# Substitutions in a minibinder against a Pacificimonas phosphatase

The target is a protein-tyrosine-phosphatase from Pacificimonas: MPPVRVLFVCLGNICRSPVAEAMFRARAAEADLDVHVESAGTQDYHVGEEPQPGSQKVATAAGLDMARKRARQIETEDFRRFTHIIALDEDNMDVLRQRAPEDSTATVQRLMFYSDRSEEHVLDPYGLDDDAFQTMFEQLESGITGLVADLKQAH

The starting design is a 69-residue minibinder: GRLRRELLKFLDKQYKNLNKINKEMLKMISKYAASKEDAKRLKRELQKVYYRAKHAILAARDFVRENIP

The predicted pose of the binder on its target:
Amino acid sequence: MPPVRVLFVCLGNICRSPVAEAMFRARAAEADLDVHVESAGTQDYHVGEEPQPGSQKVATAAGLDMARKRARQIETEDFRRFTHIIALDEDNMDVLRQRAPEDSTATVQRLMFYSDRSEEHVLDPYGLDDDAFQTMFEQLESGITGLVADLKQAH
Amino acid sequence: GRLRRELLKFLDKQYKNLNKINKEMLKMISKYAASKEDAKRLKRELQKVYYRAKHAILAARDFVRENIP
């Protein structure tokens, strides 16, 4: 199997996808899955910024490391560098479909596709309280658990 | 300039307000829907409306960034 390289994509790369990146890295390591993971935003509004405090809080409570994470925008080369590009909501998915180059071989899919939860998208907690960040975290956890299991079966 | 900064600040506030509206409506659907199946259907339809509204706010941000120095 070729190496697994996963990119998590949300809007700004400051709330949802940084936590997804850190969580996937930890869970893949626990599952002995040899992967590379990054995260990016569809927009450049927050490039260079640290993850939002609510995201840092839920990540720290779970023992996840985001200390060096800074927001970046997705690039065309990401479709060639990554085997899996995982959107966190419908808007992210639409942007990925529009930007994918003709020669892209990456699997483009929504995270909640892999989840046993009924929600189709990860809640965008921007501007909301800790409760929303906790809901986001639980959704990410469910989707990432399923993604790791799916990747293990395919590997 | 100042106009660009104030318009982007205003639009950021509207984006945050949209997220609050979405969260509260999802909560109300969970609390008051006639059944779990009805709640699931209503939430799915609400998400369509939410993403349409979100897209409009983001398009306005793009307008400001492209046209206002």

The site is acidic and made largely of loops. One target stretch runs from Asp89 to Asp94, another from Ser118 to Thr135, and Leu11, Asp44 and Tyr45 complete the surface. The binder's first helix lies along target Tyr126, Gly127 and Leu128. Its second helix meets target Glu120, His121, the acids around Asp91, and Tyr45.

All structures and binding effects here are inferred by computation, not observed. Each mutant is built on the current lead, the best design so far, and compared with it.

## K20A

K20A leaves predicted binding about the same. Binder Lys20, in the first helix, rests against target Leu128, which alanine only grazes. Binder Lys23 also loses its salt bridge to target Asp129. Neither loss appears to matter much, and the starting design remains the current lead.

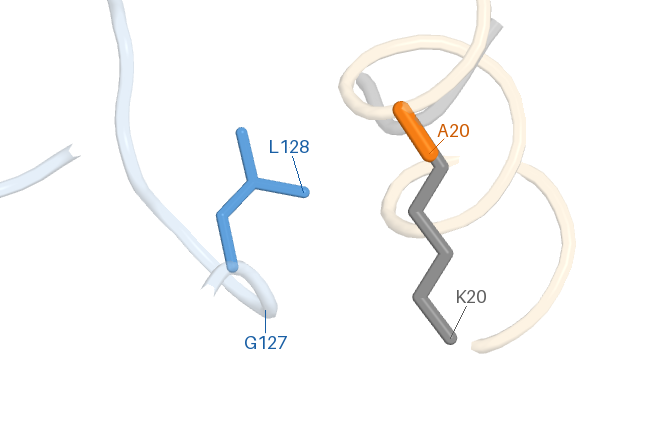
K20A beside target Gly127 and Leu128, with the old side chain in gray, the new one in orange and target residues in blue. Only one of the repeated predictions is pictured each time, with dashes for its possible hydrogen bonds; the description keeps to bonds found in a majority of the models.

## Y51R

Y51R is predicted to strengthen binding. In the second helix, binder Tyr51 lies against target Asp89, Glu90, Asp91 and His121. Arginine stays against Glu90 and Asp91 and forms salt bridges with both and with Asp94, so the gain plausibly comes from matching this acidic patch.

Nearby, binder Gln47 gains a hydrogen bond to target His121, and binder Arg44 settles against target Glu120. Binder Lys54 gives up a salt bridge to target Asp124 but escapes the like charge of target Arg16. This mutant becomes the current lead.

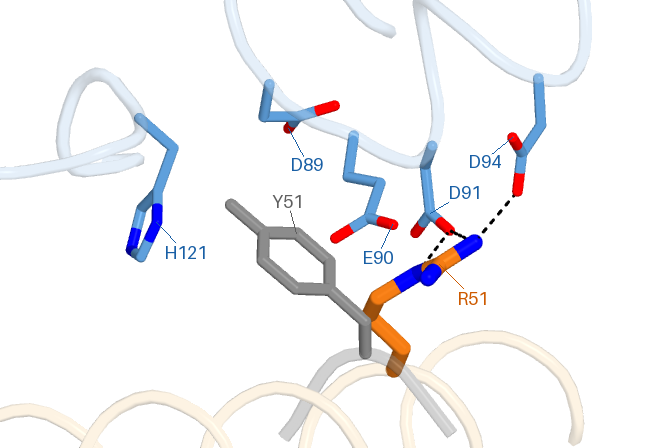
Y51R with target Asp89, Glu90, Asp91, Asp94 and His121.

## K16T

With K16T, predicted binding is essentially unchanged. Binder Lys16, in the first helix, touches target Tyr126 and Gly127, while the shorter threonine reaches only Gly127. Binder Tyr15 also loses touch with target Leu11, and binder Arg44 sits less snugly on target Glu120. Lysine's reach seems dispensable, but the substitution is not kept.

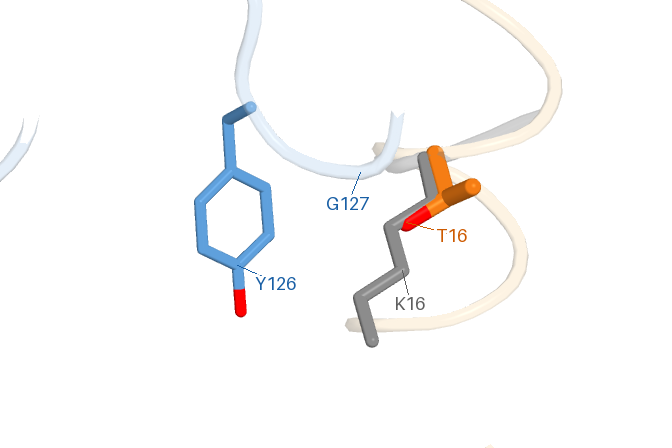
K16T next to target Tyr126 and Gly127.

## Y50A

Y50A is predicted to weaken binding. Binder Tyr50, in the second helix, only brushes target Asp124, and alanine makes no lasting contact. Elsewhere, binder Lys54 swaps its salt bridge from target Asp91 to Asp124, while binder Lys23 and Arg44 lose close contact with target Ala132 and Glu120, respectively. The ring may help position other side chains.

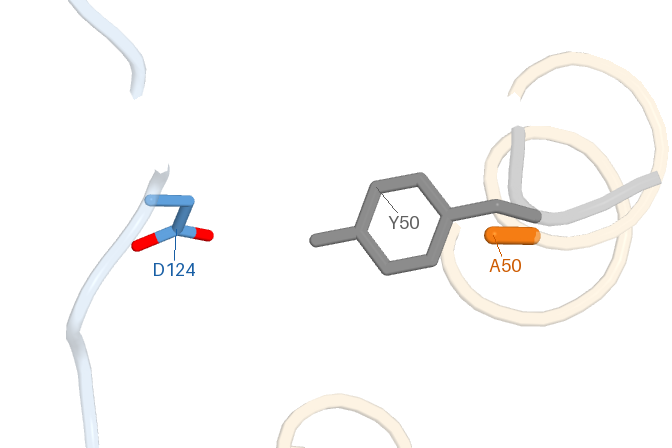
Y50A near target Asp124.

## Q47V

A large loss of binding is predicted for Q47V. Binder Gln47, in the second helix, lies against target His121 and hydrogen-bonds to it. Valine is shorter and has no polar group to make that bond. The mutant has no reliable placement on the target, so its contacts are unknown.

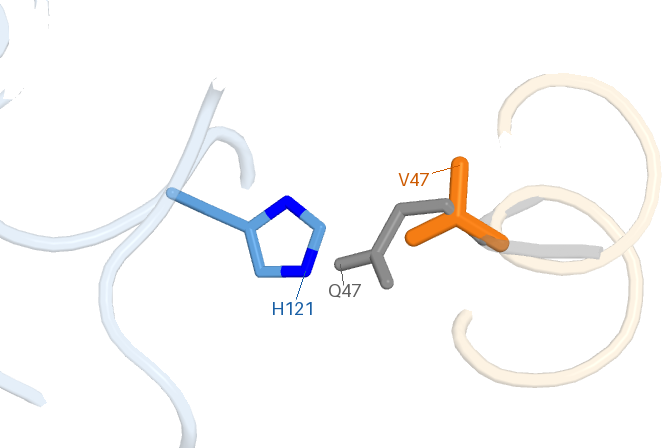
Q47V overlaid on the current lead's pose, with target His121.

## Q47M

Q47M is also predicted to weaken binding sharply, again without a dependable model of the complex. Methionine offers a reach similar to glutamine's but lacks its amide. Taken with valine, this suggests that a polar group suits the spot beside target His121 better than a greasy one.

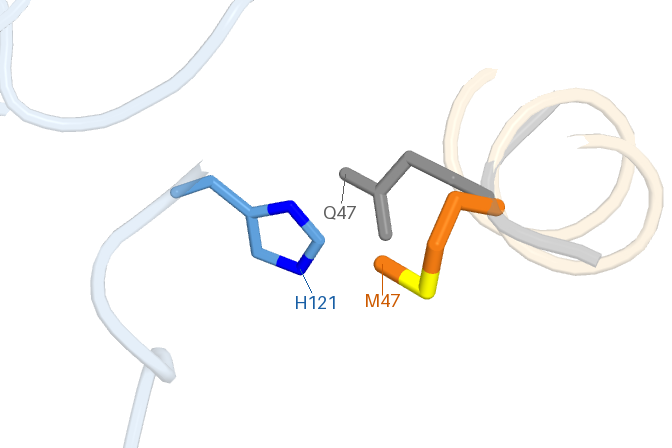
Q47M superimposed on the current lead's pose, beside target His121.

## Y50R

Y50R greatly weakens predicted binding and leaves the binder's position uncertain. Arginine might seem a good partner for target Asp124, which binder Tyr50 grazes, but a nearby acid is evidently no guarantee that an added positive charge will help.

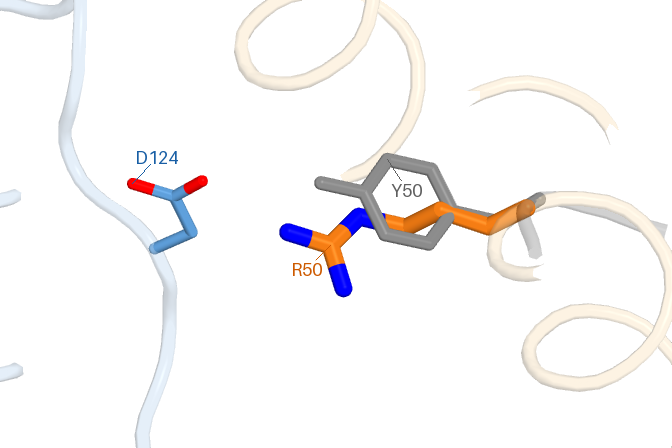
Y50R placed on the current lead's pose, near target Asp124.

## R51K

For R51K, the prediction is much weaker binding, with no trustworthy pose. Lysine keeps the charge of binder Arg51 but lacks the broad, flat guanidinium group that can engage several carboxylates at once. That shape may matter among target Glu90, Asp91 and Asp94, although it hardly explains so large a loss when tyrosine is accommodated here.

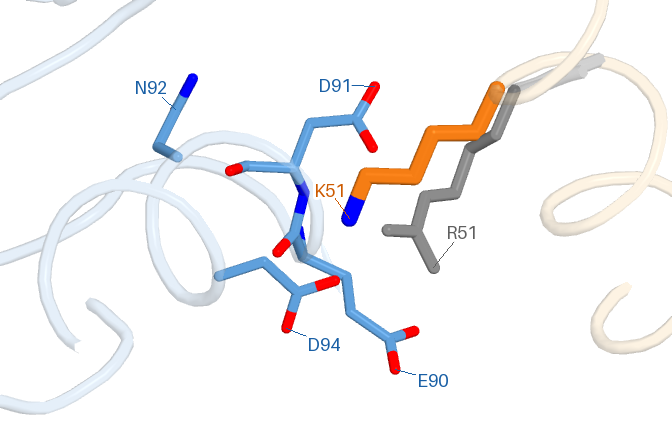
R51K overlaid on the current lead's pose, with target Glu90, Asp91, Asn92 and Asp94.

## Y50N

Y50N is predicted to weaken binding severely, and no convincing complex emerges. A small polar side chain thus replaces binder Tyr50 no better than alanine or arginine. All of them lack the ring, which may support the binder's shape or its fit. The faint contact with target Asp124 does not explain this sensitivity.

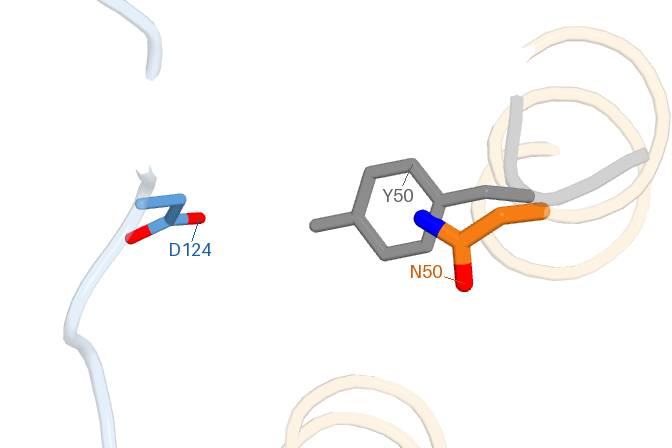
Y50N set on the current lead's pose, near target Asp124.

## R61L

R61L makes little difference to predicted binding. Binder Arg61, late in the second helix, leans on target Tyr45, and leucine does the same. The only loss is the distant packing of binder Arg44 against target Glu120. Position 61 seems to supply nonpolar surface more than charge. The current lead keeps arginine.

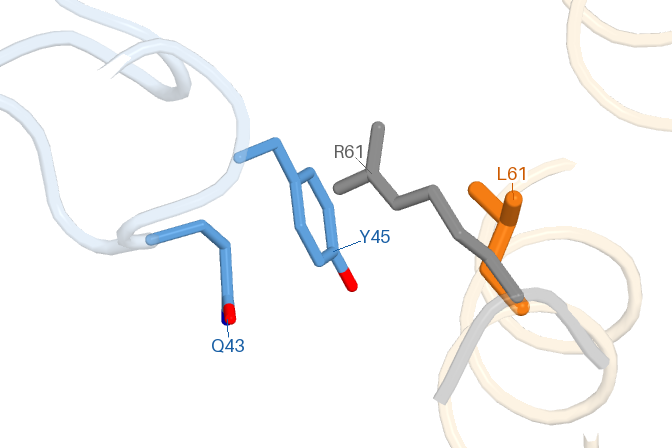
R61L with target Gln43 and Tyr45.

## K23E

Predicted binding falls steeply with K23E. Binder Lys23, in the first helix, lies over target Leu128 and Ala132 and forms salt bridges with Asp129 and Asp131. Glutamate would face those acids with a like charge, a probable reason why the mutant finds no well-defined position.

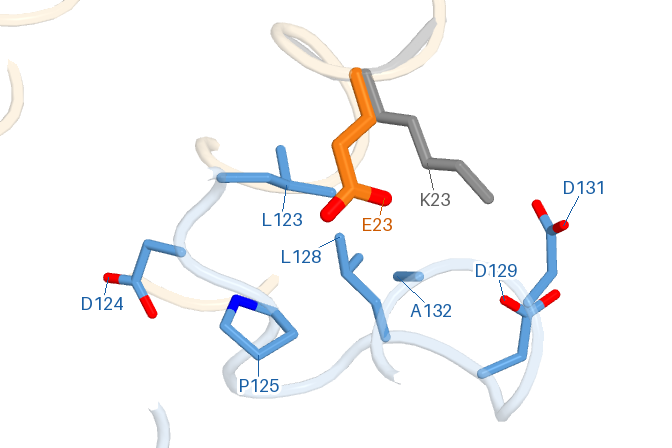
K23E overlaid on the current lead's pose, with target Leu123, Leu128, Asp129, Asp131 and Ala132.

## K54E

K54E is predicted to weaken binding drastically, and its pose is unreliable. In the current lead, binder Lys54 reaches from the second helix to pair with target Asp89 and Asp91. Reversing its charge would turn that attraction into repulsion.

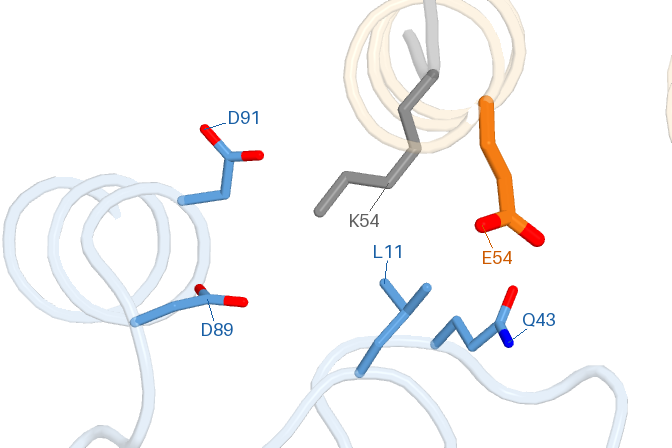
K54E with target Leu11, Gln43, Asp89 and Asp91.

## K54R

K54R, too, brings a large predicted loss and no credible placement. Positive charge at binder position 54 is therefore not enough. Lysine's compact tip may fit beside target Asp89 and Asp91 where a bulkier guanidinium does not, though the contacts cannot confirm this.

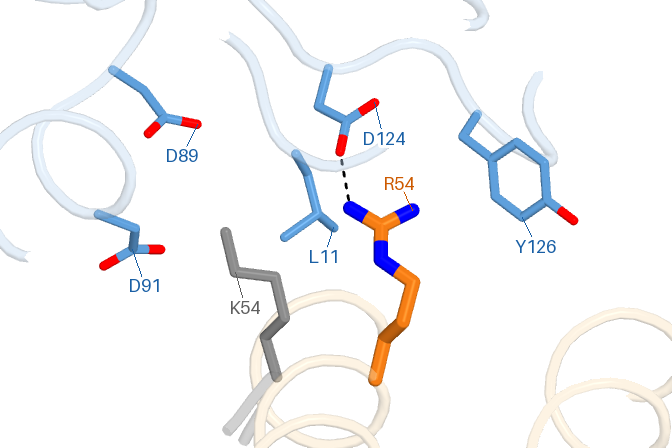
K54R among target Leu11, Asp89, Asp91, Asp124 and Tyr126.

## Y15R

Y15R is predicted to weaken binding by a wide margin. Binder Tyr15, in the first helix, nestles against target Leu11 and Tyr126 and hydrogen-bonds to Asp124. The mutant docks differently, with Arg15 forming salt bridges to target Glu90, Asp91 and Asp94, the patch held by binder Arg51 in the current lead. The ring probably anchors the original arrangement, and the new salt bridges do not compensate for leaving it.

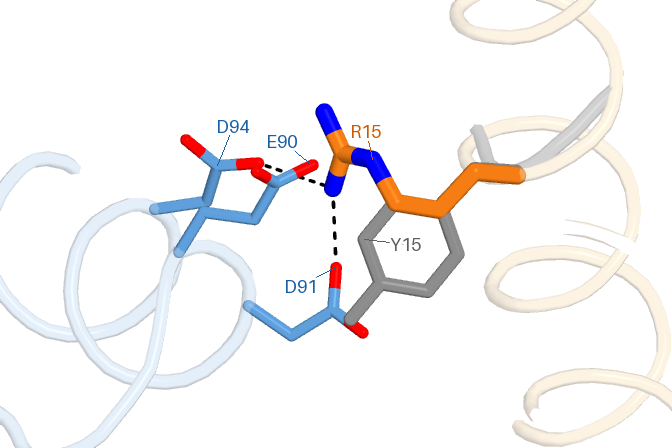
Y15R with target Glu90, Asp91 and Asp94, the earlier binder overlaid on the mutant's pose.

## R51E

R51E weakens predicted binding. Binder Glu51 still lies against target Glu90 and Asp91 and hydrogen-bonds to the Asp91 backbone, but arginine's salt bridges are gone and target Asp89 presents a like charge. Binder Gln47 loses its hydrogen bond to target His121, while binder Lys54 gains packing against target Asp91. The contacts do not explain why this reversal costs less than lysine does, but neither residue matches arginine.

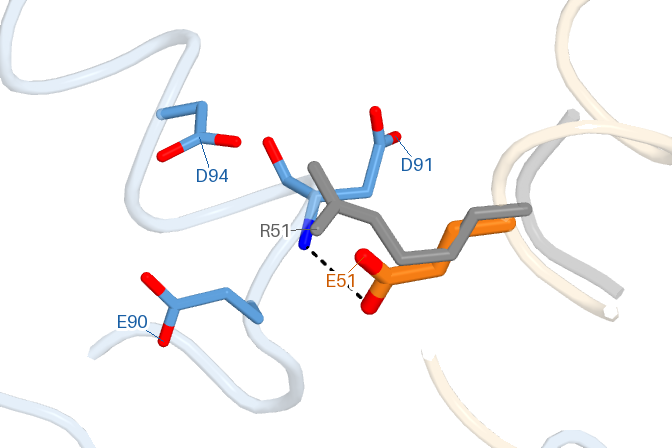
R51E facing target Glu90, Asp91 and Asp94.

## N19L

Much weaker binding is predicted for N19L, which yields no dependable pose. Binder Asn19, in the first helix, touches target Leu128 and hydrogen-bonds to the backbone of Tyr126. Leucine is similar in size but cannot make that bond, which may hold the helix in register with the loop.

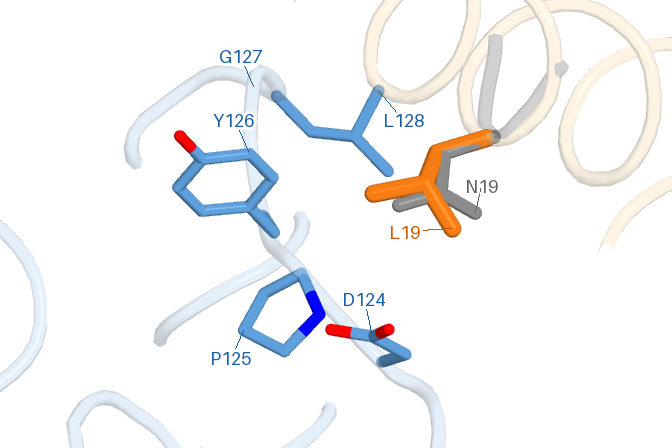
N19L superimposed on the current lead's pose, along target Asp124 to Leu128.

## K23Y

K23Y is predicted to strengthen binding. Binder Tyr23 gives up lysine's salt bridges to target Asp129 and Asp131, keeps contact with Leu128 and Ala132, and also presses against Leu123 and Asp131. It hydrogen-bonds to Thr135 and to both the side chain and backbone of Asp131.

Binder Lys27 now forms a salt bridge with target Asp131, while binder Arg44 loses some packing against target Glu120. The ring appears to fill a partly hydrophobic surface that lysine underuses. This mutant, carrying Y51R and K23Y, becomes the current lead.

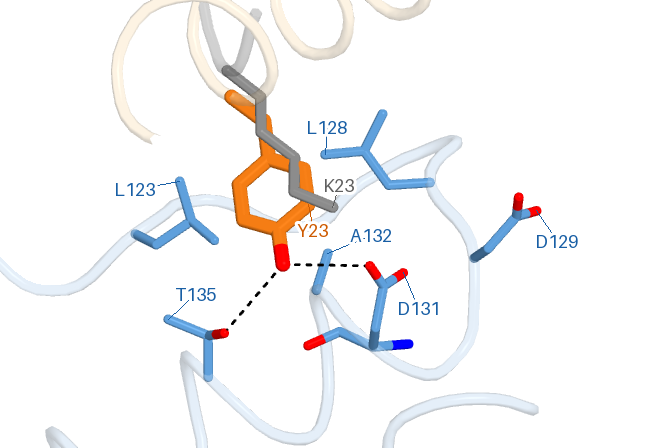
K23Y with target Leu123, Leu128, Asp129, Asp131, Ala132 and Thr135.

## L8A

L8A has no appreciable effect on predicted binding. Binder Leu8, early in the first helix, makes no persistent contact with the target, and alanine just brushes target Tyr45. The position seems peripheral, and leucine stays.

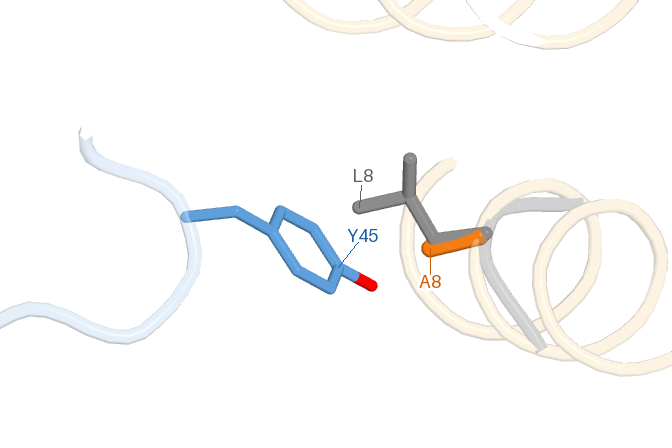
L8A near target Tyr45.

## Y23F

Predicted binding holds about level with Y23F. Binder Phe23 loses tyrosine's hydrogen bonds but lies against target Leu123, Leu128, Asp131, Ala132 and Thr135. Since the substitution removes only the hydroxyl, the ring probably supplies most of the benefit at this position. The current lead keeps tyrosine.

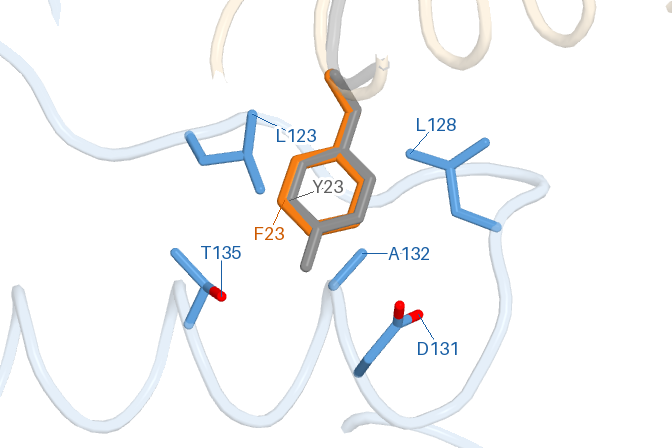
Y23F with target Leu123, Leu128, Asp131, Ala132 and Thr135.

## The resulting design

The best design overall carries Y51R and K23Y: GRLRRELLKFLDKQYKNLNKINYEMLKMISKYAASKEDAKRLKRELQKVYRRAKHAILAARDFVRENIP

It is predicted to bind far more strongly than the starting design, and its interface is modelled with confidence. In this model, binder Arg51 forms salt bridges with target Asp91 and Asp94 and rests against Glu90, while binder His55 also hydrogen-bonds to Asp91.

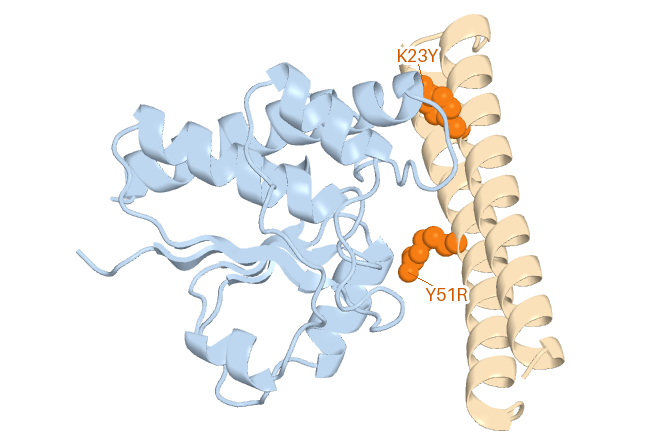
The whole final complex, with the target in pale blue, the binder in pale orange and the side chains that differ from the start as orange spheres.

## What this target wants from a binder

On the binder's first helix, the predictions favor aromatic rings on either side of a polar anchor. Tyr15 sits against target Leu11 and Tyr126, Asn19 bonds to the target's loop backbone, and tyrosine or phenylalanine at position 23 covers target Leu123, Leu128 and Ala132.

On the second helix, they favor particular positive side chains facing the target's acids: arginine at 51 for Asp91 and Asp94, and lysine at 54 for Asp89 and Asp91. They also favor glutamine at 47 beside target His121, and tyrosine at 50 despite its slight direct contact. Binder positions 8, 16, 20 and 61 tolerate the smaller, uncharged residues tried.

The predictions argue against acids at binder positions 23, 51 and 54, against nonpolar replacements for Asn19 and Gln47, and against removing the rings at 15 and 50. They also warn against treating lysine and arginine as interchangeable, since at 51 and 54 the shape of the side chain appears to matter along with its charge.